Mutating a minibinder against Synechococcales phosphoribulokinase

Target sequence: MDSQLERRFVQPLLAQLQLLGRRGQRAVLALNGPVGAGKSTMARVLQQRAAGLGLGLAVASIDDFYLPWEQRQRALEGNPFGVSRVPPGCHDVALALDCLDAWQAGGALRLPRFDKTLRGGLGDRSAEELVEAEVLLLEGWLLGCRSLGRESLATIQPPAGLNQEELAWLPHWDLALEAYQPLWQRCAKLWLLRPQSWQSPRRWRLQAEAKQRRRGEAWLPASELDRVVRASLCSLPPSLYQNPLLELASGYAVLDSRRRWIDGSWIGGSCVSSET

Starting binder sequence: MSRFEEILDKLVFRFVDEDLDGDDFDDDIDLEEFVRKKLPEFGYDDVTDEEIRELPRQMQRIIFF

In silico complex, binder last:
Amino acid sequence: MDSQLERRFVQPLLAQLQLLGRRGQRAVLALNGPVGAGKSTMARVLQQRAAGLGLGLAVASIDDFYLPWEQRQRALEGNPFGVSRVPPGCHDVALALDCLDAWQAGGALRLPRFDKTLRGGLGDRSAEELVEAEVLLLEGWLLGCRSLGRESLATIQPPAGLNQEELAWLPHWDLALEAYQPLWQRCAKLWLLRPQSWQSPRRWRLQAEAKQRRRGEAWLPASELDRVVRASLCSLPPSLYQNPLLELASGYAVLDSRRRWIDGSWIGGSCVSSET
Amino acid sequence: MSRFEEILDKLVFRFVDEDLDGDDFDDDIDLEEFVRKKLPEFGYDDVTDEEIRELPRQMQRIIFF
């Protein structure tokens, strides 16, 4: 891990997780970062460190909450990306809210899991995991993203890089975000990993796949990776849905093309941005 | 996966592997030249003219958006 990212983002994030744990309210902290940013690896590191500090930290991905296969395919029928997952509307938000309700009432945290190898590599929901936890870190590419509304979308200049069908579907994805708002409201804090350039997530996802292939792990063909990356970047164009989240964040880091820290801040501290 | 998709996959990940040491992808990279250079190295000697035109286009979309 980059030493500046460790010092200026990971350590303050861990400190906030400890603070939330001491409050005893079974809080959720949201970590938003694009595909390939390393948020799943960071979440595992945070969990290991939390355990060393006596903090019960659970970790979940928004992808763990994907709808079961048949429902997910119906939600995405006819989508312009040809994907079986990723865009808003394919997550089981009702299940997520039910899990949080039961946990915050004193029960165990009942986390669904998603197995990417099922359905010939397209993935499906697998067995749930029961976890005792004091704090939940929920990570995902779209955490905190808000609906703009049909009227606002009609007045904006079309985002660059989308074809006509993808543009025509923007109101569909925007409307689907409305169902997520109650889940976002359950998150006590929002922390952001941001690329300096929104060209980087595509590169990062390809690099991550190349490393998986070298390790002999399950992998996706380049054409399927393209569809998945396009789904994330084009269903919720970053200029409309991701960049505005900065004003809501309790902490953020800006990453260069090598995922190195170049800028950031958090509540209760300050960071020195990289020069030019 | 079709033969075209298999060739495309090899080209994309050869490009990614050669660039993994942390330099950004250069927008000035000539993908058509890259394809023409790498196809013989992979042992493909029966690729059609249409495929040679289409492979760089699909690589551009996948790598650079």
């Amino acid at each position: 891990m980059d030493s500046q990212l460790e010092r200026r983002f990971v350590q303050p994030l861990l400190a906030q997780l400890q603070l939330l744990g001491r409050r005893g309210q079974r809080a959720v902290l949201a970590l938003n970062g694009p595909v390939g940013a390393g948020k799943s690896t960071m979440a595992r590191v945070l969990q290991q460190r939390a355990a060393g500090l006596g903090l019960g930290l659970a970790v979940a991905s928004i992808d763990d909450f994907y709808l079961p296969w048949e429902q997910r395919q119906r939600a995405l029928e006819g989508n312009p990306f040809g994907v079986s997952r990723v865009p808003p509307g394919c997550h089981d938000v009702a299940l997520a809210l039910d899990c949080l309700d039961a946990w915050q009432a004193g029960g165990a945290l009942r986390l669904p899991r998603f197995d990417k190898t099922l359905r010939g590599g397209l993935g499906d929901r697998s067995a749930e995991e029961l976890v005792e936890a004091e704090v939940l870190l929920l990570e995902g590419w779209l955490l905190g993203c808000r609906s703009l509304g049909r009227e606002s979308l009609a007045t904006i200049q079309p985002p660059a890089g989308l074809n006509q069908e993808e543009l025509a579907w923007l109101p569909h994805w925007d409307l689907a975000l409305e169902a997520y708002q109650p889940l976002w409201q359950r998150c006590a804090k929002l922390w952001l990993l941001r690329p300096q350039s929104w060209q980087s997530p595509r590169r990062w996802r390809l690099q991550a796949e190349a490393k998986q292939r070298r390790r002999g792990e399950a992998w996706l063909p380049a054409s399927e990776l393209d569809r998945v990356v396009r789904a994330s970047l084009c269903s919720l164009p970053p200029s409309l849905y991701q960049n505005p989240l900065l004003e809501l964040a309790s902490g953020y880091a800006v990453l260069d093309s090598r995922r190195r820290w170049i800028d950031g801040s958090w509540i209760g501290g300050s960071c020195v941005s990289s020069e030019t | 996966m079709s033969r075209f998709e298999e060739i495309l996959d090899k080209l994309v990940f050869r490009f990614v592997d050669e660039d993994l040491d942390g330099d950004d992808f250069d927008d000035d990279i000539d993908l058509e030249e890259f394809v023409r250079k790498k196809l013989p190295e992979f042992g493909y000697d029966d690729v059609t003219d249409e495929e040679i035109r289409e492979l760089p286009r699909q690589m551009q979309r996948i790598i650079f958006f």

The site on the target comprised helical residues within Arg202–Arg214 and Ala222–Arg230, the Trp219–Pro221 loop, and a loop around Arg258. It was rich in arginine, with nonpolar patches at Leu206, Ala210 and Ala222. The binder met it through helix 1, the following loop and the end of helix 3. Below, residues numbered up to 65 are the binder's, and all higher numbers are the target's.

Nothing was measured in the lab, and both the structures and the effect of each mutation were computed predictions. Each step was compared with the baseline, the best design up to that point.

Step 1 was p.Phe65Gln, at the binder's C-terminus, where the ring had rested against Arg202 and Arg230. Predicted affinity was higher, and this became the baseline. Gln65 made a backbone hydrogen bond with Arg202, suggesting that a polar residue suited this charged edge.

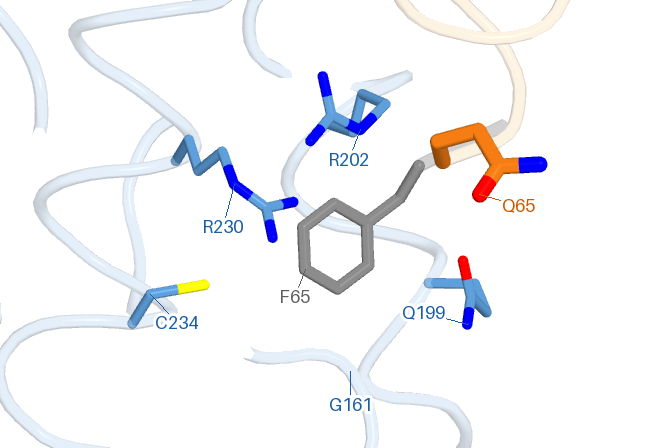
Position of p.Phe65Gln near Arg202 and Arg230, with the old side chain gray, the new one orange and target residues blue. Each close-up shows one of several predicted models, with close polar atoms joined by dashes; the discussion ignores those that don't recur across predictions.

Step 2, p.Ile62Phe, changed a helix 3 residue that lay against Ala222 and Asp226 and had a backbone hydrogen bond with Arg202. It was expected to hurt badly and was dropped. Phe62 reached Ser223 as well, but the Arg202 bond disappeared, and loop salt bridges rearranged. The ring was probably too bulky to sit as isoleucine had.

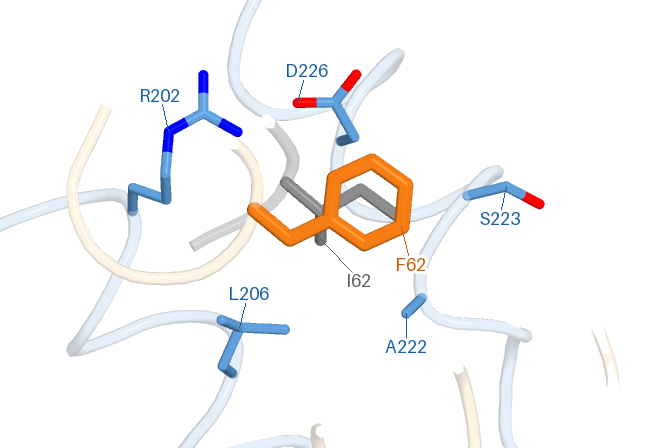
The p.Ile62Phe site with Arg202, Ala222, Ser223 and Asp226.

Step 3 combined p.Phe13Tyr/p.Asp17Glu/p.Asp24Tyr. In helix 1, Phe13 had nestled among Leu206, Glu209, Ala210, Arg213, Ala222 and Leu225, and Asp17 had paired with Arg214. Loop residue Asp24 had hydrogen-bonded to Ser257. The set was expected to help and was carried forward. Tyr13 kept much of the packing, added Trp219 and hydrogen-bonded to the Leu220 backbone. Glu17 formed a salt bridge with Arg213 as Asp9 lost its own, while Tyr24 found no lasting partner. The tyrosine hydroxyl at 13 plausibly contributed, though it was not tested alone.

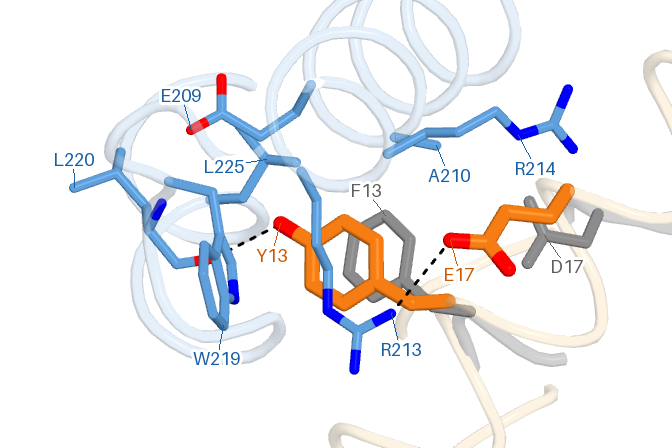
View of p.Phe13Tyr and p.Asp17Glu beside Arg213, Arg214, Trp219 and Leu220.

In step 4, p.Asp9Glu/p.Phe25Met/p.Arg61Phe replaced a helix 1 hydrogen bond to the Ala222 backbone, loop packing on Arg203, and a helix 3 salt bridge to Asp226, respectively. Predicted affinity fell sharply, so the baseline stood. Glu9 retained the hydrogen bond, but Met25 left Arg203 and Phe61 only grazed Arg202 and Asp226. Losing the ring at 25 or the positive charge at 61 could each have been costly.

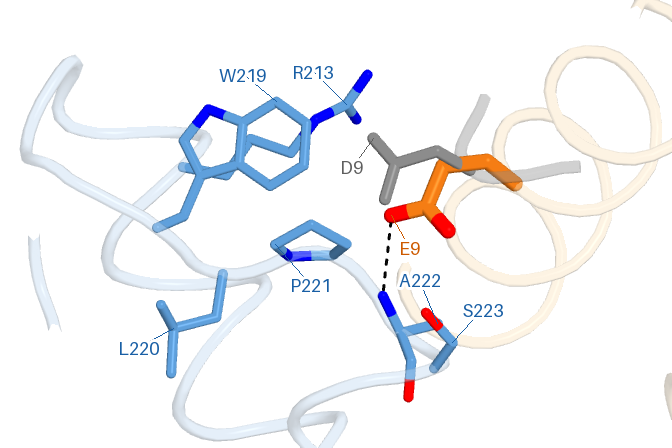
The p.Asp9Glu site with Arg213, Pro221 and Ala222.

Step 5 was p.Asp21Ser/p.Asp26Tyr/p.Ile63Ala. The two loop aspartates had formed salt bridges, Asp21 with Arg214 and Asp26 with Arg203 and Arg258, while Ile63 had only brushed Arg202 and Leu206. The mutations were expected to hurt considerably and were discarded. Ser21 had no stable contact, Tyr26 merely leaned on Arg203, and Ala63 remained marginal. Asp23 also lost its bridge to Arg258. Removing negative charge opposite so many arginines was the likeliest cause.

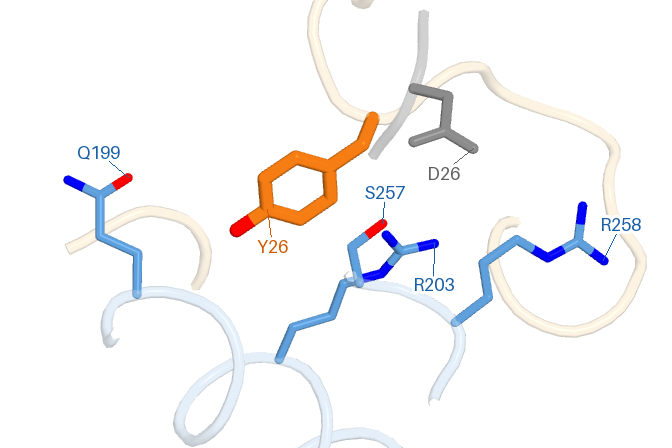
View of p.Asp26Tyr near Arg203, Ser257 and Arg258.

Step 6, p.Tyr13His/p.Leu20Phe/p.Phe25Arg, altered three packing residues: Tyr13 in its pocket beside Trp219, Leu20 against Gln207 and Lys211, and Phe25 on Arg203. Predicted affinity was far lower, and none was kept. The complex could not be modelled reliably, so no new contacts could be read. On chemistry alone, histidine might have underfilled the pocket, and Arg25 might have repelled Arg203.

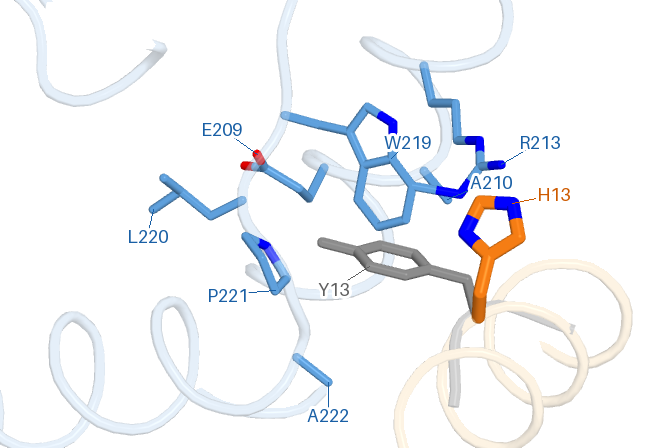
The p.Tyr13His site with Glu209, Arg213, Trp219 and Leu220.

Step 7 introduced p.Met1Tyr/p.Tyr13Phe/p.Asp21Tyr. Met1 had lightly touched Pro221, Tyr13 had bonded to Leu220, and Asp21 had paired with Arg214. With predicted affinity lower, the baseline was unchanged. Tyr1 packed against Pro221 and Phe13 still occupied the pocket, but the Leu220 bond and the Asp21 salt bridge were gone, as were Glu17's bonds to Arg213 and Arg214. The added packing apparently did not repay these polar losses.

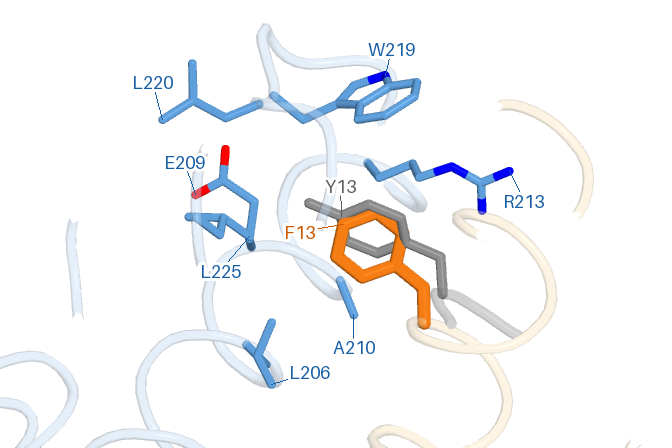
View of p.Tyr13Phe among Ala210, Arg213, Trp219, Leu220 and Leu225.

Step 8 was p.Asp9Ser/p.Asp23Glu/p.Phe25Trp. Asp9 had bonded to the Ala222 backbone, Asp23 had bridged to Arg258, and Phe25 had covered Arg203. Predicted affinity rose, giving a new baseline. Ser9 kept the bond and packed against Trp219, Met1 also reached Trp219, and Glu5 engaged Pro221 and Ala222. Trp25 stayed on Arg203, whereas Glu23 had no persistent contact and Glu17 lost its bonds. The smaller residue at 9 may have let the start of helix 1 settle closer, though the three effects could not be separated.

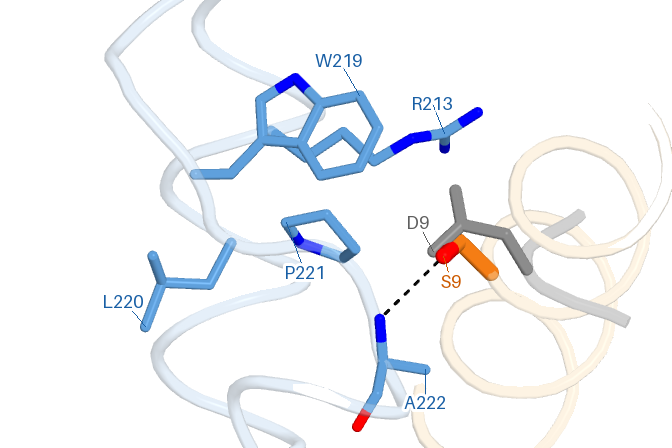
The p.Asp9Ser site beside Trp219, Pro221 and Ala222.

Step 9 made p.Asp19Asn/p.Gly22Ala/p.Tyr24Glu, at the end of helix 1 and in the loop. Asp19 had just reached Gln207, Gly22 had skimmed Arg203, and Tyr24 had no regular partner. These mutations were expected to help, and all were adopted. Asn19 remained peripheral, but Ala22 and Glu23 made backbone hydrogen bonds with Arg203, and Glu24 bonded to Ser257. The loop seemed better seated, despite bringing Glu23 near the like-charged Asp256.

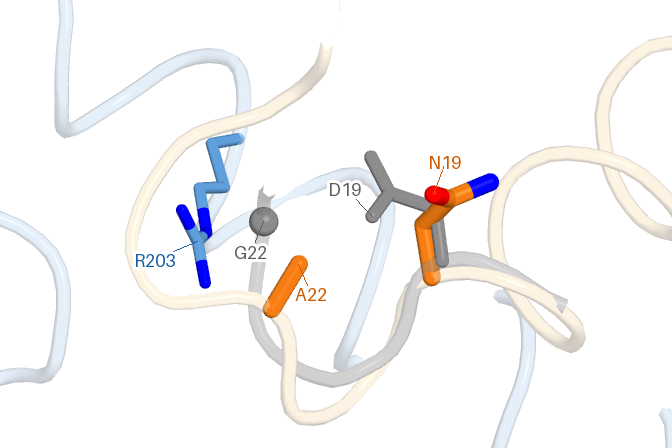
View of p.Gly22Ala and p.Asp19Asn near Arg203, with the old binder laid onto the new pose.

Step 10, p.Ile62Tyr, returned to the isoleucine that contacted Arg202, Ala222 and Asp226. Predicted affinity dropped steeply, and isoleucine stayed. Tyr62 preserved the Arg202 backbone bond and added Ser223, while Glu5 lost its packing on Ser223 and Met1 left Trp219. Since both aromatics had fared poorly, with or without the Arg202 bond, crowding was the more consistent explanation.

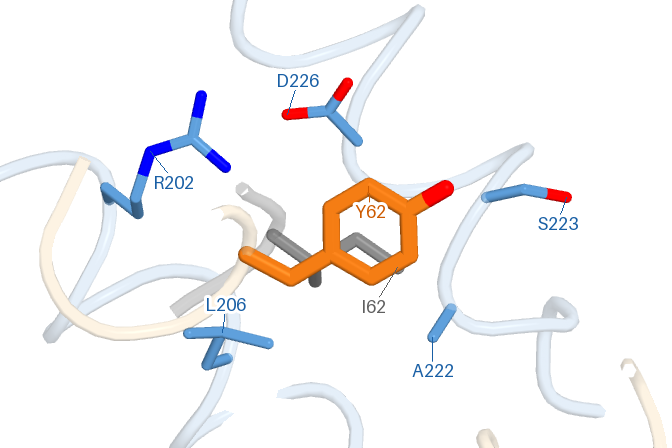
The p.Ile62Tyr site with Arg202, Ala222, Ser223 and Asp226.

Step 11 combined p.Ser9Asp/p.Glu17Tyr/p.Ala22Ile. Ser9 had touched Trp219 and bonded to Ala222, Glu17 had only loose contact with Ala210, Arg213 and Arg214, and Ala22 had its backbone bond with Arg203. The set was expected to hurt substantially and was not retained. Asp9 gained a salt bridge to Arg213, and Tyr17 packed on all three neighbors. However, Ile22 lost the Arg203 bond, Met1 left Trp219, and Glu5 left Pro221 and Ala222. Larger residues at 9 and 22 may have undone the close fit at both places.

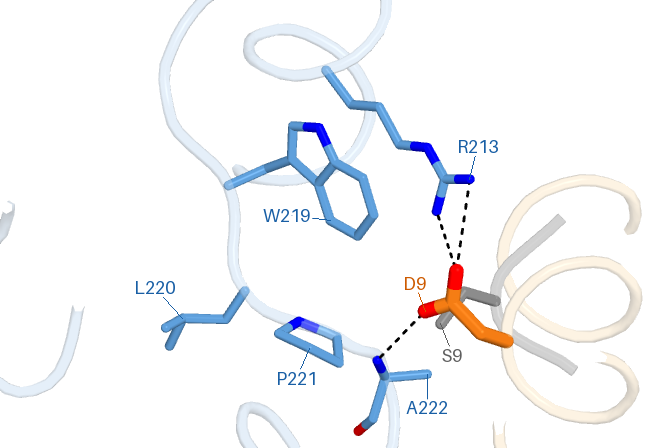
View of p.Ser9Asp near Arg213, Trp219 and Ala222.

In step 12, p.Tyr13Phe/p.Glu17Thr/p.Ala22Leu changed the tyrosine bonded to Leu220, the loosely engaged Glu17 and the alanine bonded to Arg203. Predicted affinity came out lower, leaving the baseline in place. Phe13 kept the same packing without the hydrogen bond, Thr17 rested on Arg214, and Leu22 lost steady contact. The result again fitted a preference for a hydroxyl at 13 and a small residue at 22, without isolating either.

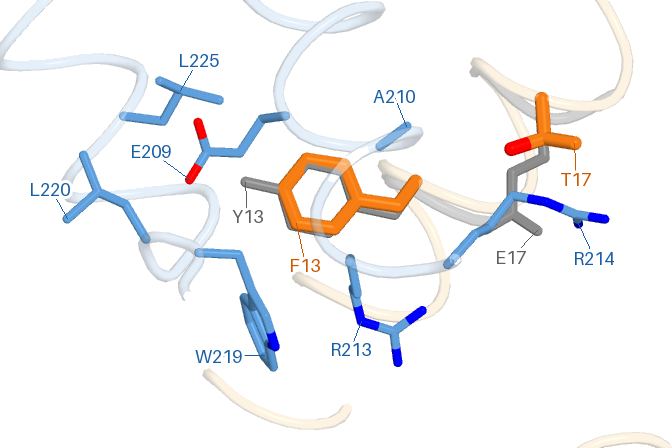
View of p.Tyr13Phe and p.Glu17Thr with Arg213, Arg214, Trp219 and Leu220.

Step 13 was p.Phe15Trp/p.Arg61Lys. Phe15, in helix 1, had no consistent target contact, and Arg61 had paired with Asp226. Higher predicted affinity made this the baseline. Lys61 maintained the salt bridge, Trp15 stayed off the target, and Leu20 lost a backbone bond with Gln207. The contacts did not explain the gain.

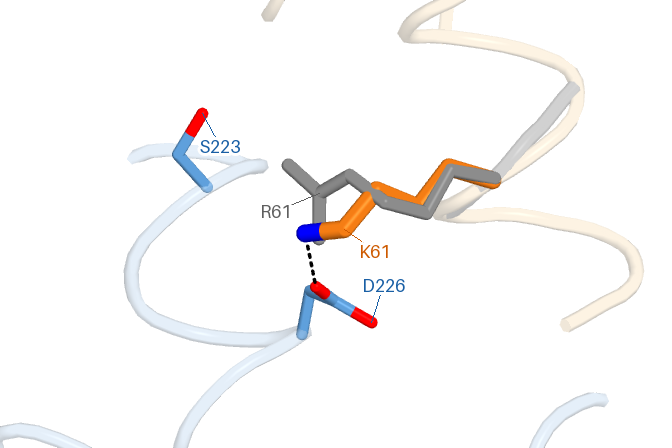
The p.Arg61Lys site with Ser223 and Asp226.

Step 14 tested p.Leu20Glu/p.Glu23Asp/p.Lys37Glu. Leu20 had packed against Gln207 and Lys211. Glu23 by then bridged Arg258 and Arg260 while lying near Asp256, and Lys37 in helix 2 had no stable target contact. Predicted affinity was essentially unchanged, so the baseline was kept. Glu20 traded its packing for a backbone bond with Gln207 and a salt bridge to Arg214. The shorter Asp23 avoided Asp256 but lost Arg260, and Glu37 remained uninvolved. Gains and losses may have cancelled.

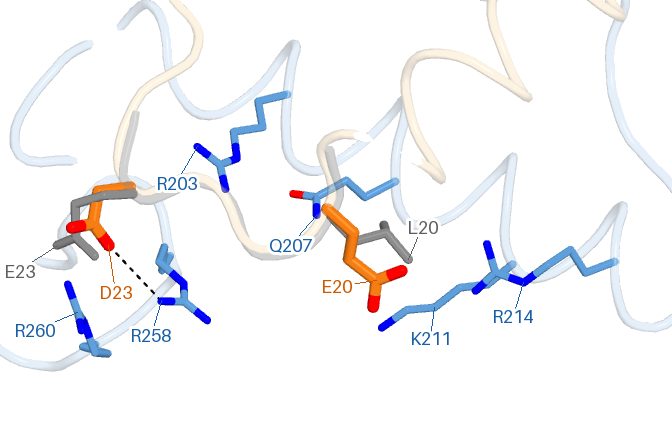
View of p.Glu23Asp and p.Leu20Glu with Gln207, Lys211, Arg214, Arg258 and Arg260.

The best design overall came from step 13 and carried the mutations accumulated in steps 1, 3, 8, 9 and 13. Its interface was modelled with confidence, and its predicted affinity was far higher than that of the starting binder.

Final binder sequence: MSRFEEILSKLVYRWVEENLDAEEWDDDIDLEEFVRKKLPEFGYDDVTDEEIRELPRQMQKIIFQ

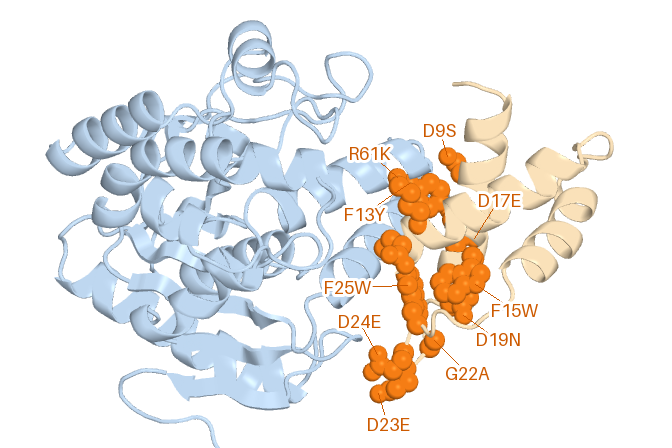
The whole final complex, with the target pale blue, the binder pale orange and side chains that differ from the start as orange spheres.

For this target, the predictions favored a helix 1 centered on Tyr13, its ring packed beside Ala210, Arg213 and Trp219 and its hydroxyl available to the Leu220 backbone. Val12 and Val16 supplied compact nonpolar packing, while a small Ser9 accompanied close contact of Met1 and Glu5 with the Trp219–Ser223 stretch. In the loop, they favored acidic residues facing the arginines, a small residue at 22 and an aromatic at 25 against Arg203. At the C-terminal end, they favored a positive charge at 61 for Asp226, isoleucine at 62 and a polar glutamine at 65.

The clearest thing to avoid was an aromatic at 62, which was tested alone twice. Evidence from combined mutations also weighed against losing the hydroxyl at 13, adding bulk at 22, and removing the acids at 21 and 26.